Scientist: The target is a NusA family KH domain protein from Candidatus Parvarchaeota.

Target sequence: MNIKFDSDIILSMNLFSDVTSVMPRDCINFEDKIIFVVNQGQAGLSIGKNGMKIKMLQEMLKKEVIVIEYSDDPVKLFENIIRPNKLISGYITINGKEDDNKKVEASVDGKISSNKIKLIKMLMQRYFNIVSINIK

Starting binder: SKKEILKKLSKVISVLFKDDKKGKEEALKIVKEFDEKTLKHIIKFVKKQLKKAKKSGDNKEYEEFVELVLEVLESVARNLKEEKKKKKKKQ

Structure prediction before any mutation:
């Protein structure tokens, strides 16, 4: 399945790759932020020493830049998004028809900001068609 | 255009992150291919970023790298000015 990126997204992905040496899997404009989704293990390379690569990208793009490590497992993706918070427990529940009513149930250490909750919901819907998130 | 400036700047940045010595030599080669108008616009953008970095003072690694980028750009700009002066004297 091929996903087409518009020209502004392609530019952002190319700038990210030039600055970080990491080709992102995905690039999403979300609210006043730009989200780069990278392969597992590549977020550190993207951030750079003392966060300088992200700082540079933010100044070039004039947007807050967030880097998220991708996972095919919705619980692991959730865990990747909430860092530095830790996932205490997480699982998927299904109510009704298997594909229609998936829900992430999670318990986390501390508080997750409302902006991060919005990001979680957007990515879970985008990648897994999961629309319901319950954080205890 | 702003997109063109960012594309050219990102190529300079990419080689400078690889290796200080070899990266600087490769960056100089890249910048020498920029036309003078584009070079001036990129220098203006990078100078603005350096001023912002010094004012905030919150990321010395970023500040030092932006200084390196600017040094490369201005080195090429100075060489262009010197070449123009030599041509005027020979005419």
């Amino acid at each position: 399945m091929n996903i087409k990126f518009d020209s502004d997204i392609i530019l952002s992905m190319n700038l990210f790759s030039d600055v970080t040496s990491v080709m992102p899997r995905d690039c999403i404009n979300f609210e006043d932020k730009i989200i780069f989704v990278v392969n597992q293990g590549q977020a550190g390379l993207s951030i750079g020493k003392n966060g300088m690569k992200i700082k540079m990208l933010q100044e070039m793009l004039k947007k807050e830049v967030i880097v998220i490590e991708y996972s095919d497992d919705p619980v692991k993706l959730f865990e990747n998004i909430i860092r530095p918070n830790k996932l205490i427990s997480g699982y998927i529940t299904i109510n009704g028809k298997e594909d229609d009513n998936k829900k992430v149930e999670a318990s986390v250490d501390g508080k997750i900001s409302s902006n991060k909750i919005k990001l979680i919901k957007m990515l879970m819907q985008r990648y897994f068609n999961i629309v319901s998130i319950n954080i205890k | 255009s702003k997109k063109e400036i960012l594309k050219k700047l990102s190529k300079v940045i990419s080689v400078l992150f690889k290796d200080d010595k070899k990266g600087k030599e490769e960056a100089l080669k890249i910048v020498k291919e920029f036309d003078e108008k584009t070079l001036k616009h990129i220098i203006k953008f990078v100078k603005k970023q350096l001023k912002k970095a010094k004012k905030s003072g919150d990321n010395k690694e970023y500040e030092e790298f932006v200084e390196l980028v600017l040094e490369v750009l201005e080195s090429v700009a100075r060489n262009l000015k010197e070449e123009k002066k030599k041509k005027k004297k020979k005419q």

Colleague: All structures and effects on binding here come from computation, not experiment.

Scientist: What does K52Y do in the binder's third helix?

Colleague: The modelled interaction gets much weaker. The lysine forms a salt bridge with target E59, despite lying near the like-charged target K62. Tyrosine keeps no lasting contact, though that alone may not explain so large a drop.

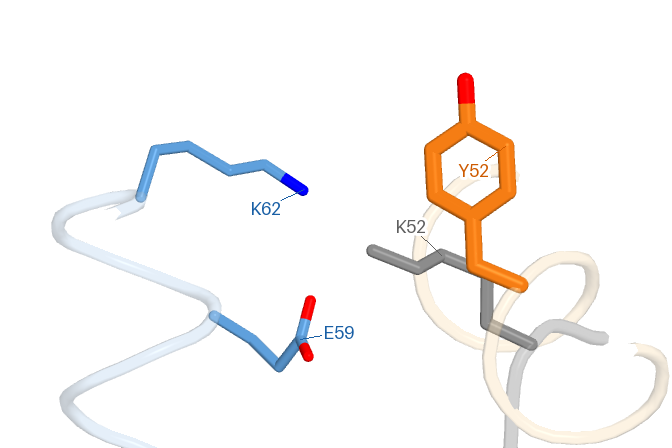
K52Y is shown beside target E59 and K62, with the old side chain gray, the new one orange and target residues blue. These views use one predicted model apiece and draw its polar contacts as dashes; the text counts only contacts that most of the models share.

Scientist: And L6P, in the first helix?

Colleague: It is predicted to be very harmful. Leucine rests against target L15 and M60, while proline reaches only L15, and binder L9 loses M60 too. Proline lacks a backbone NH and may distort the helix that presents these hydrophobic side chains.

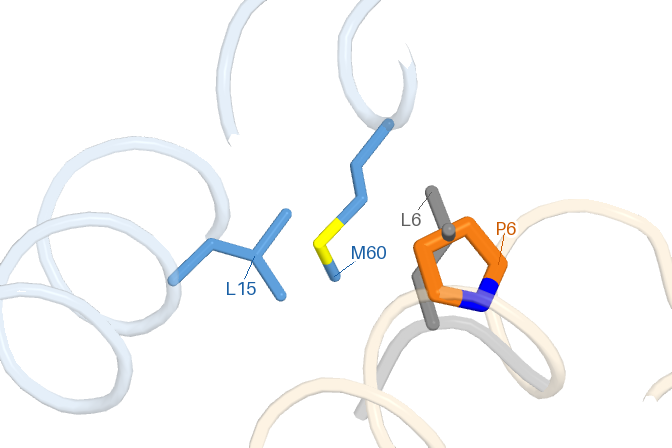
L6P is shown with target L15 and M60.

Scientist: What about K3M/K7L/D58W/N59Q?

Colleague: That design is predicted to bind far worse, and its placement is uncertain. It replaces both first-helix lysines that lie against target L11, including K3, which pairs with target D8. It also alters the binder loop where N59 hydrogen-bonds to the backbone of target N50. No single substitution can be blamed.

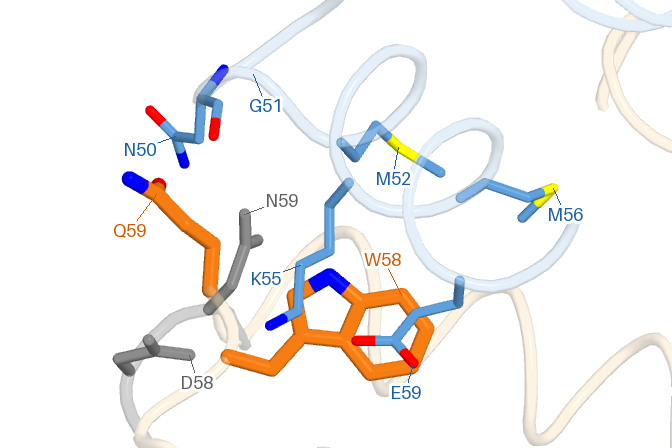
N59Q and D58W are overlaid on the earlier pose, near target N50, M52 and K55.

Scientist: What if binder position 52 reverses its charge, with K52E?

Colleague: It is predicted to be harmless, but brings no gain, so the starting binder remains the working design. Glutamate gives up the salt bridge and puts a negative charge near target E59. That bridge therefore seems dispensable, and the contacts leave tyrosine's poor result unexplained.

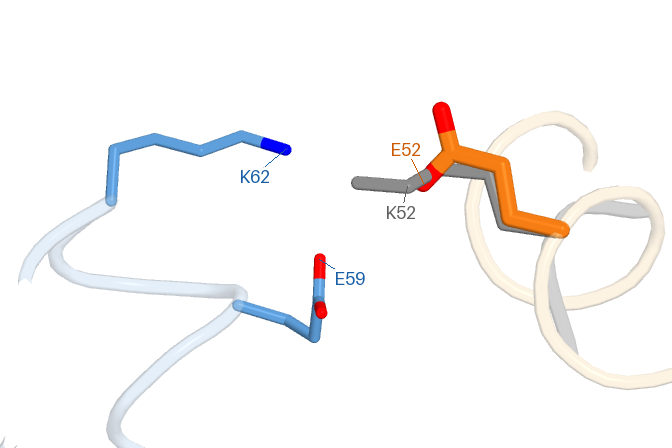
K52E is shown with target E59 and K62.

Scientist: How does S14E/Q49N/N59Q/Y62W fare?

Colleague: The modelled interaction is much weaker, with no reliable binding arrangement. Binder S14 sits against target D18, so a glutamate there might be repelled. But the binder's contacts from Q49 to target E59, N59 to target N50, and Y62 to target K55 and M56 are all at stake too.

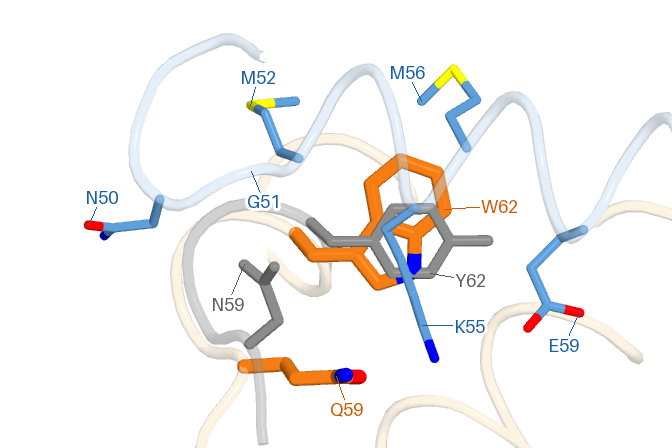
N59Q and Y62W are overlaid on the earlier pose, near target N50, K55 and M56.

Scientist: Suppose the first helix takes K3Y/K7R/S14G/F17L.

Colleague: Predicted binding is far worse. R7 gains a salt bridge to target D18, but Y3 loses the one to target D8, and G14 only grazes the surface. Where binder F17 spans target V19, M52, K53 and M56, leucine keeps just M52 and K53. The loop's hydrogen bond to target N50 also goes, so the new bridge comes amid several losses.

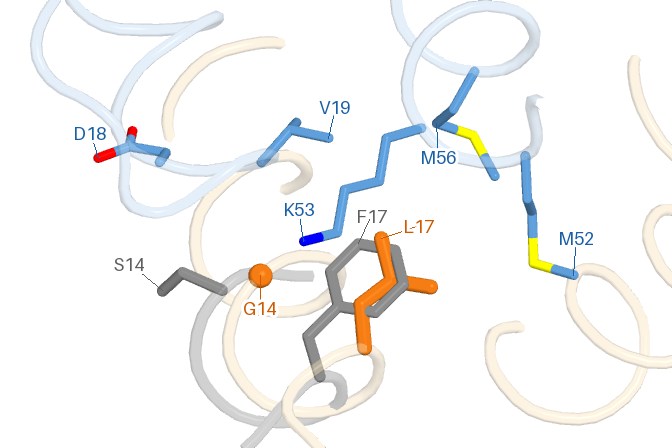
F17L and S14G are shown with target D18, V19, M52, K53 and M56.

Scientist: And K52R/N59T/Y62V/F65I?

Colleague: Together they are predicted to be very harmful, and the complex cannot be modelled with confidence. In the fourth helix, binder Y62 covers target K55 and M56, and binder F65 covers target M52 and M56. Smaller, branched side chains may cover these poorly, although the other substitutions could contribute.

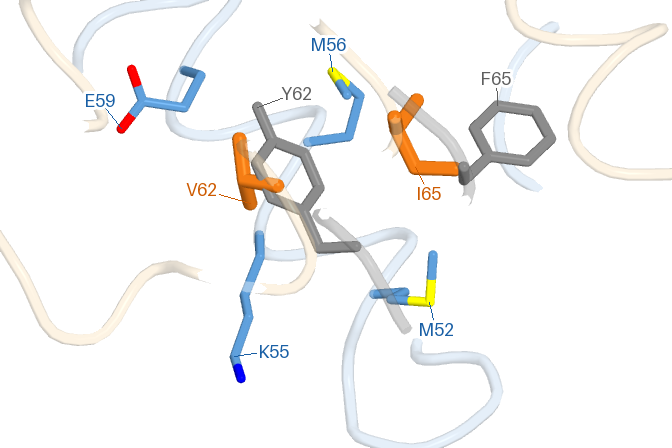
Y62V and F65I are shown with target M52, K55 and M56.

Scientist: What comes of K3V/I13L/F17V/Q49H?

Colleague: A much weaker modelled interaction, with the binder's position in doubt. Binder I13 nestles against target V19, M56 and M60, a helical turn from binder F17. Reshaping both may spoil the hydrophobic fit, but positions 3 and 49 change with them.

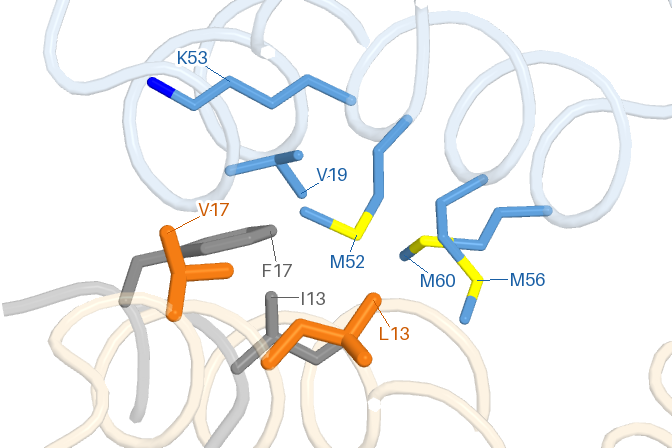
I13L and F17V are shown with target V19, M52, M56 and M60.

Scientist: What does the loop substitution N59T do alone?

Colleague: It is predicted to bind worse. The shorter threonine loses the hydrogen bond to the backbone of target N50, and binder E61 lets go of target K49 and M52. Binder S14 gains a hydrogen bond to target D18, and binder D58 a salt bridge to target K55, apparently without compensating. Asparagine may help seat this loop.

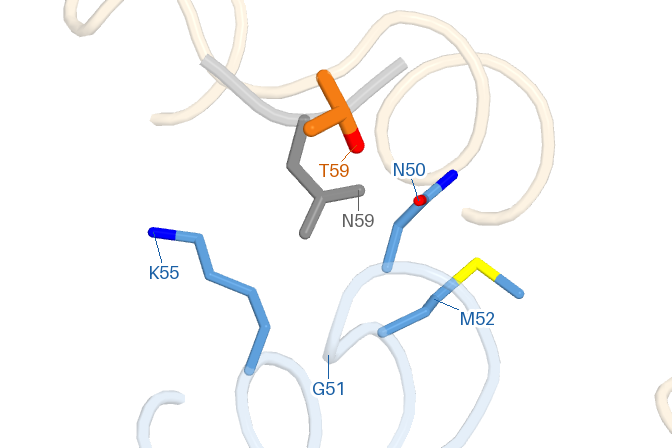
N59T is shown with target N50, G51, M52 and K55.

Scientist: How about S10P/I13Y/F17L/Q49W?

Colleague: Predicted binding falls sharply, and no trustworthy pose emerges. Proline removes binder S10's hydrogen bond to target D18 and could kink the first helix. Tyrosine and tryptophan also add bulk at contact positions, so several causes are plausible.

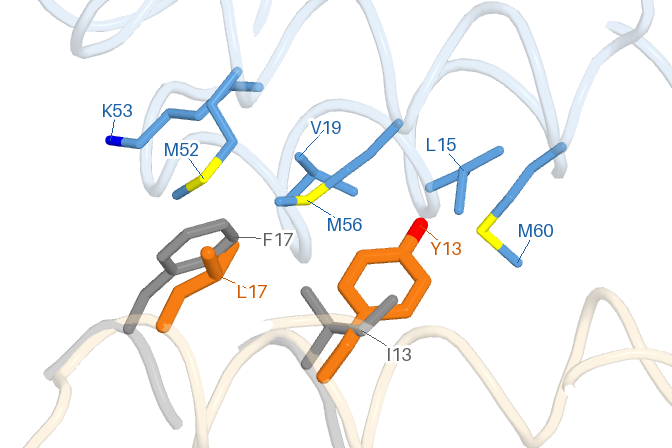
F17L and I13Y are shown with target V19, M52, M56 and M60.

Scientist: And K3R/K7Y/Y62Q/F65Y?

Colleague: This set is predicted to be very harmful, again without a dependable placement. It changes the binder's lysines beside target L11 and makes the fourth helix more polar where it meets target M52 and M56. Those methionines probably prefer nonpolar partners, though the effects cannot be separated.

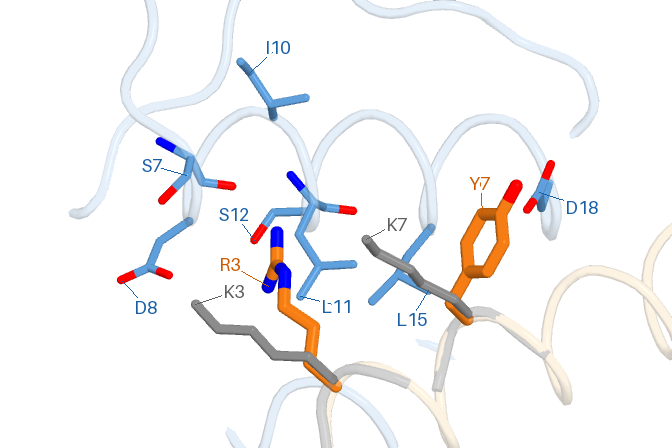
K3R and K7Y are overlaid on the earlier pose, near target D8, L11 and L15.

Scientist: What happens with Q49I in the third helix?

Colleague: The modelled interaction gets stronger, and this becomes the working design. Isoleucine lies against target E59, as glutamine does, but the surroundings shift. Binder F45 now meets target M60, binder K52 settles against E59 and away from target K62, and binder S14 hydrogen-bonds to the backbone of target D18. A nonpolar side chain here may seat the helix more snugly.

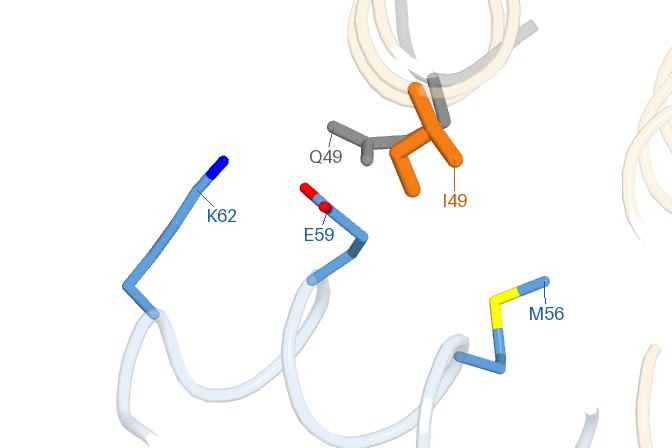
Q49I is shown with target M56, E59 and K62.

Scientist: Building on that, what about S10A/S14G/Y62F/Q91N?

Colleague: It is predicted to bind better, so all four substitutions join Q49I in the working design. Both serines' hydrogen bonds to target D18 go, and A10 touches target L15 instead. F62, lacking tyrosine's hydroxyl, keeps target K55 and M56 and trades target M52 for E59. Position 91 stays clear of the target.

The binder loop also loses its hydrogen bond to target N50 and its bridge to target K55, so those polar links appear optional in this setting. Better nonpolar contact may explain the gain, but no one substitution can be credited.

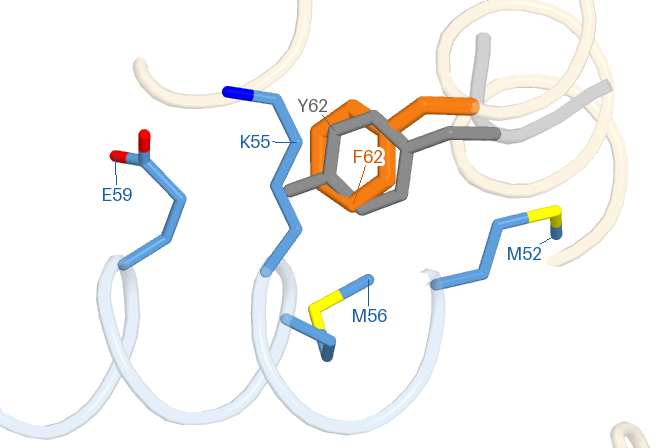
Y62F is shown with target M52, K55, M56 and E59.

Scientist: What does A10K do to this design?

Colleague: The modelled interaction gets weaker. Lysine reaches target N14, L15 and D18 and forms a salt bridge with D18. However, binder K11 loses its own bridge to D18, and binder I13 loses target M60. The long side chain seems merely to take over an existing charge pair, at the cost of hydrophobic contact.

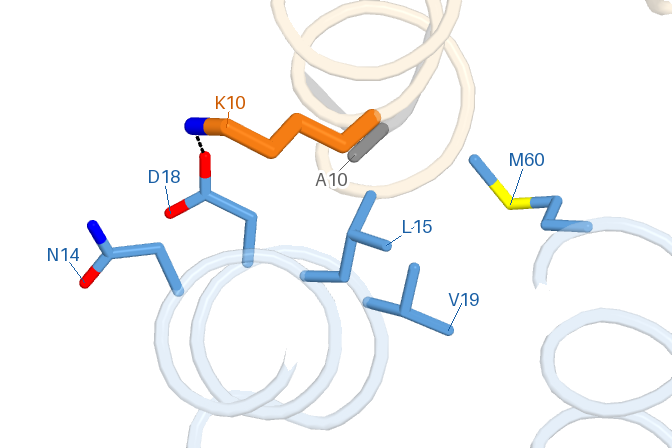
A10K is shown with target N14, L15, D18 and M60.

Scientist: And A10V/G14Q/F17L/F45V?

Colleague: Predicted binding is far worse, and the pose is uncertain. Small binder residues facing target L15 and D18 grow, while the rings beside target V19 and M60 give way to smaller side chains. Crowding, lost coverage or both could be responsible.

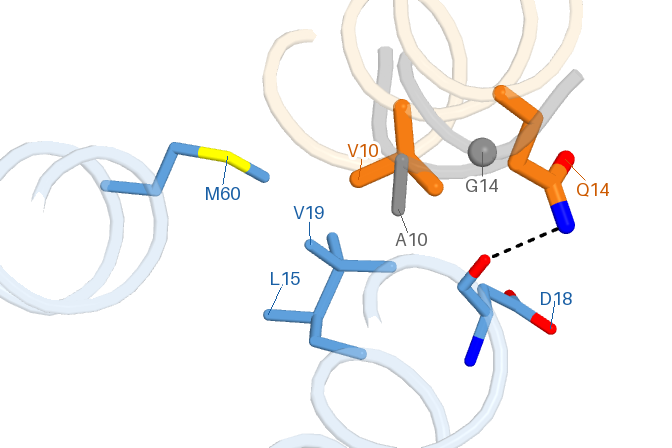
A10V and G14Q are shown with target L15, D18 and V19.

Scientist: How does K3M/G14R/F62Q/F65W compare?

Colleague: It is predicted to be very harmful, with no well-defined complex. M3 cannot form a salt bridge to target D8, and arginine fills the space glycine leaves near target D18. Over target M56, one binder ring becomes a polar chain and the other grows. Any of these might matter.

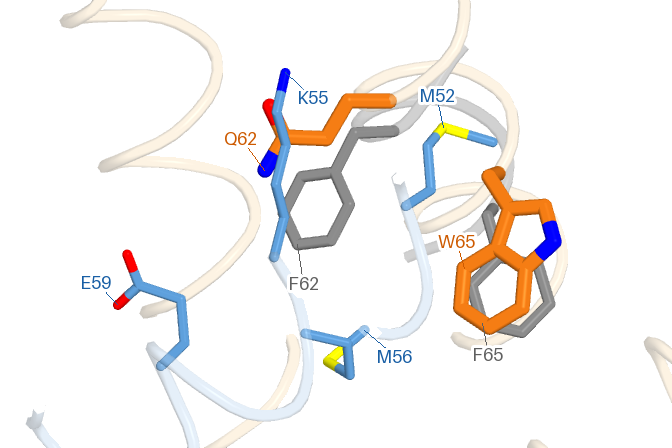
F62Q and F65W are shown with target M52, K55 and M56.

Scientist: What about F17I by itself?

Colleague: Predicted binding is essentially unchanged, and the working design keeps F17. Isoleucine holds target M52 and K53 but loses V19 and M56. Binder F62 picks up target M52 and binder K11 leans on target D18, perhaps compensating. So the ring at 17 seems replaceable, which cautions against blaming its loss for the earlier combinations.

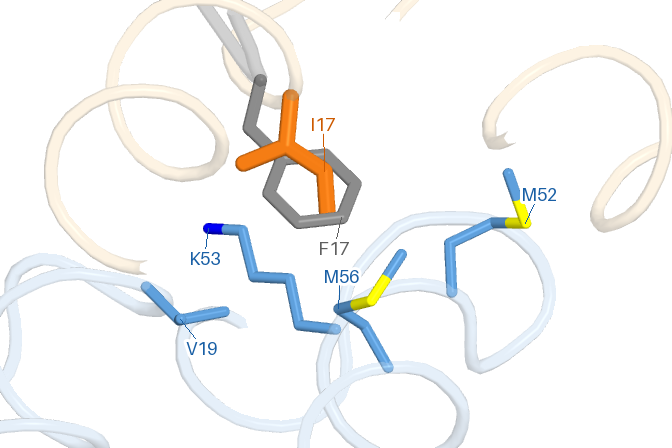
F17I is shown with target V19, M52, K53 and M56.

Scientist: And F62W in the fourth helix?

Colleague: It is predicted to be harmless, without improving anything, so F62 stays. Tryptophan keeps target K55 and M56 and exchanges target E59 for M52, while binder I13 slips off target M60. There appears to be room for a larger ring, but no net benefit.

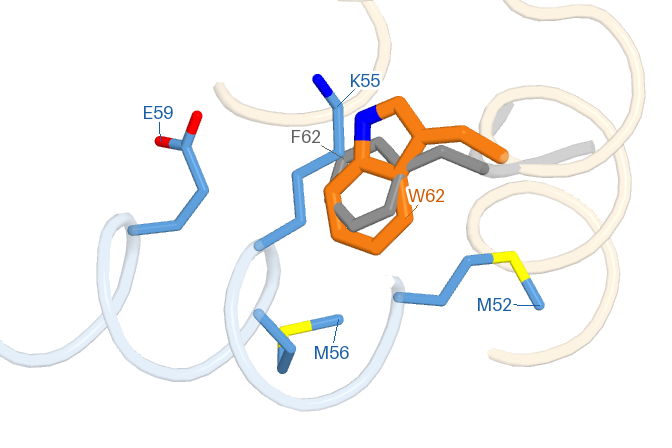
F62W is shown with target M52, K55, M56 and E59.

Scientist: What does L6F/F45W/K52L/V66A do?

Colleague: The modelled interaction gets much weaker. F6 keeps target L15 and M60, and W45 extends from M60 to target M56 and E59. But L52 loses target E59, A66 loses valine's faint touch on target M56, and binder I13 loses M60. The larger rings may crowd I13 away, although nothing isolates that effect.

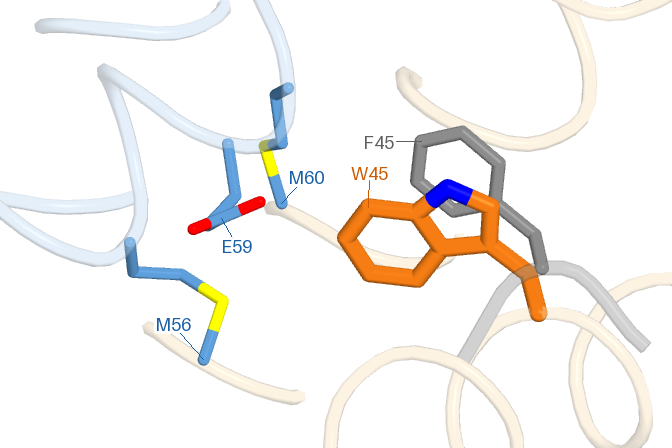
F45W is shown with target M56, E59 and M60.

Scientist: Which design comes out best overall?

Colleague: The one carrying S10A/S14G/Q49I/Y62F/Q91N. It is predicted to bind far better than the starting binder, with a confidently modelled interface.

Final binder: SKKEILKKLAKVIGVLFKDDKKGKEEALKIVKEFDEKTLKHIIKFVKKILKKAKKSGDNKEFEEFVELVLEVLESVARNLKEEKKKKKKKN

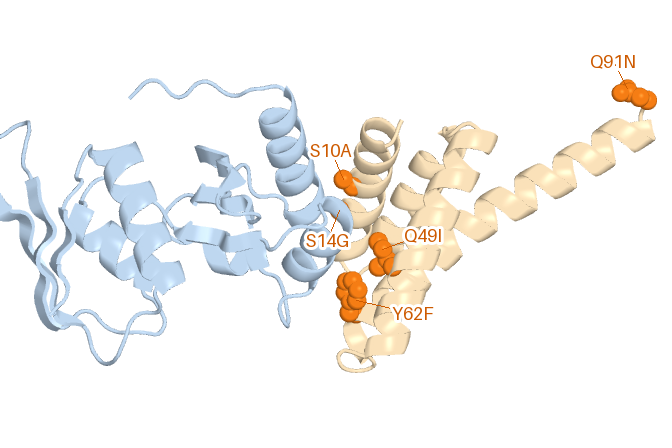
The final complex is shown with the target pale blue, the binder pale orange and the side chains that differ from the start as orange spheres.

Scientist: So what does this target want from a binder?

Colleague: The predictions favor nonpolar coverage of target L15, V19, M52, M56 and M60. The binder supplies it through L6, L9, A10, I13 and F17 in the first helix, F45 in the third, and F62 and F65 in the fourth. Isoleucine at binder position 49 is the clearest single gain. Position 17 also accepts isoleucine, and position 62 accommodates different aromatic rings. Small residues at 10 and 14 suit the best design, though they arrive as part of a group.

Around that patch, binder K3, K11 and K52 pair with target D8, D18 and E59, although glutamate is tolerated at 52. The predictions disfavor proline at binder position 6, lysine at 10, tyrosine at 52 and threonine at 59. They also argue against trading hydrophobic contact for a new salt bridge, and against changing many contact residues at once, which usually weakens the modelled interaction sharply.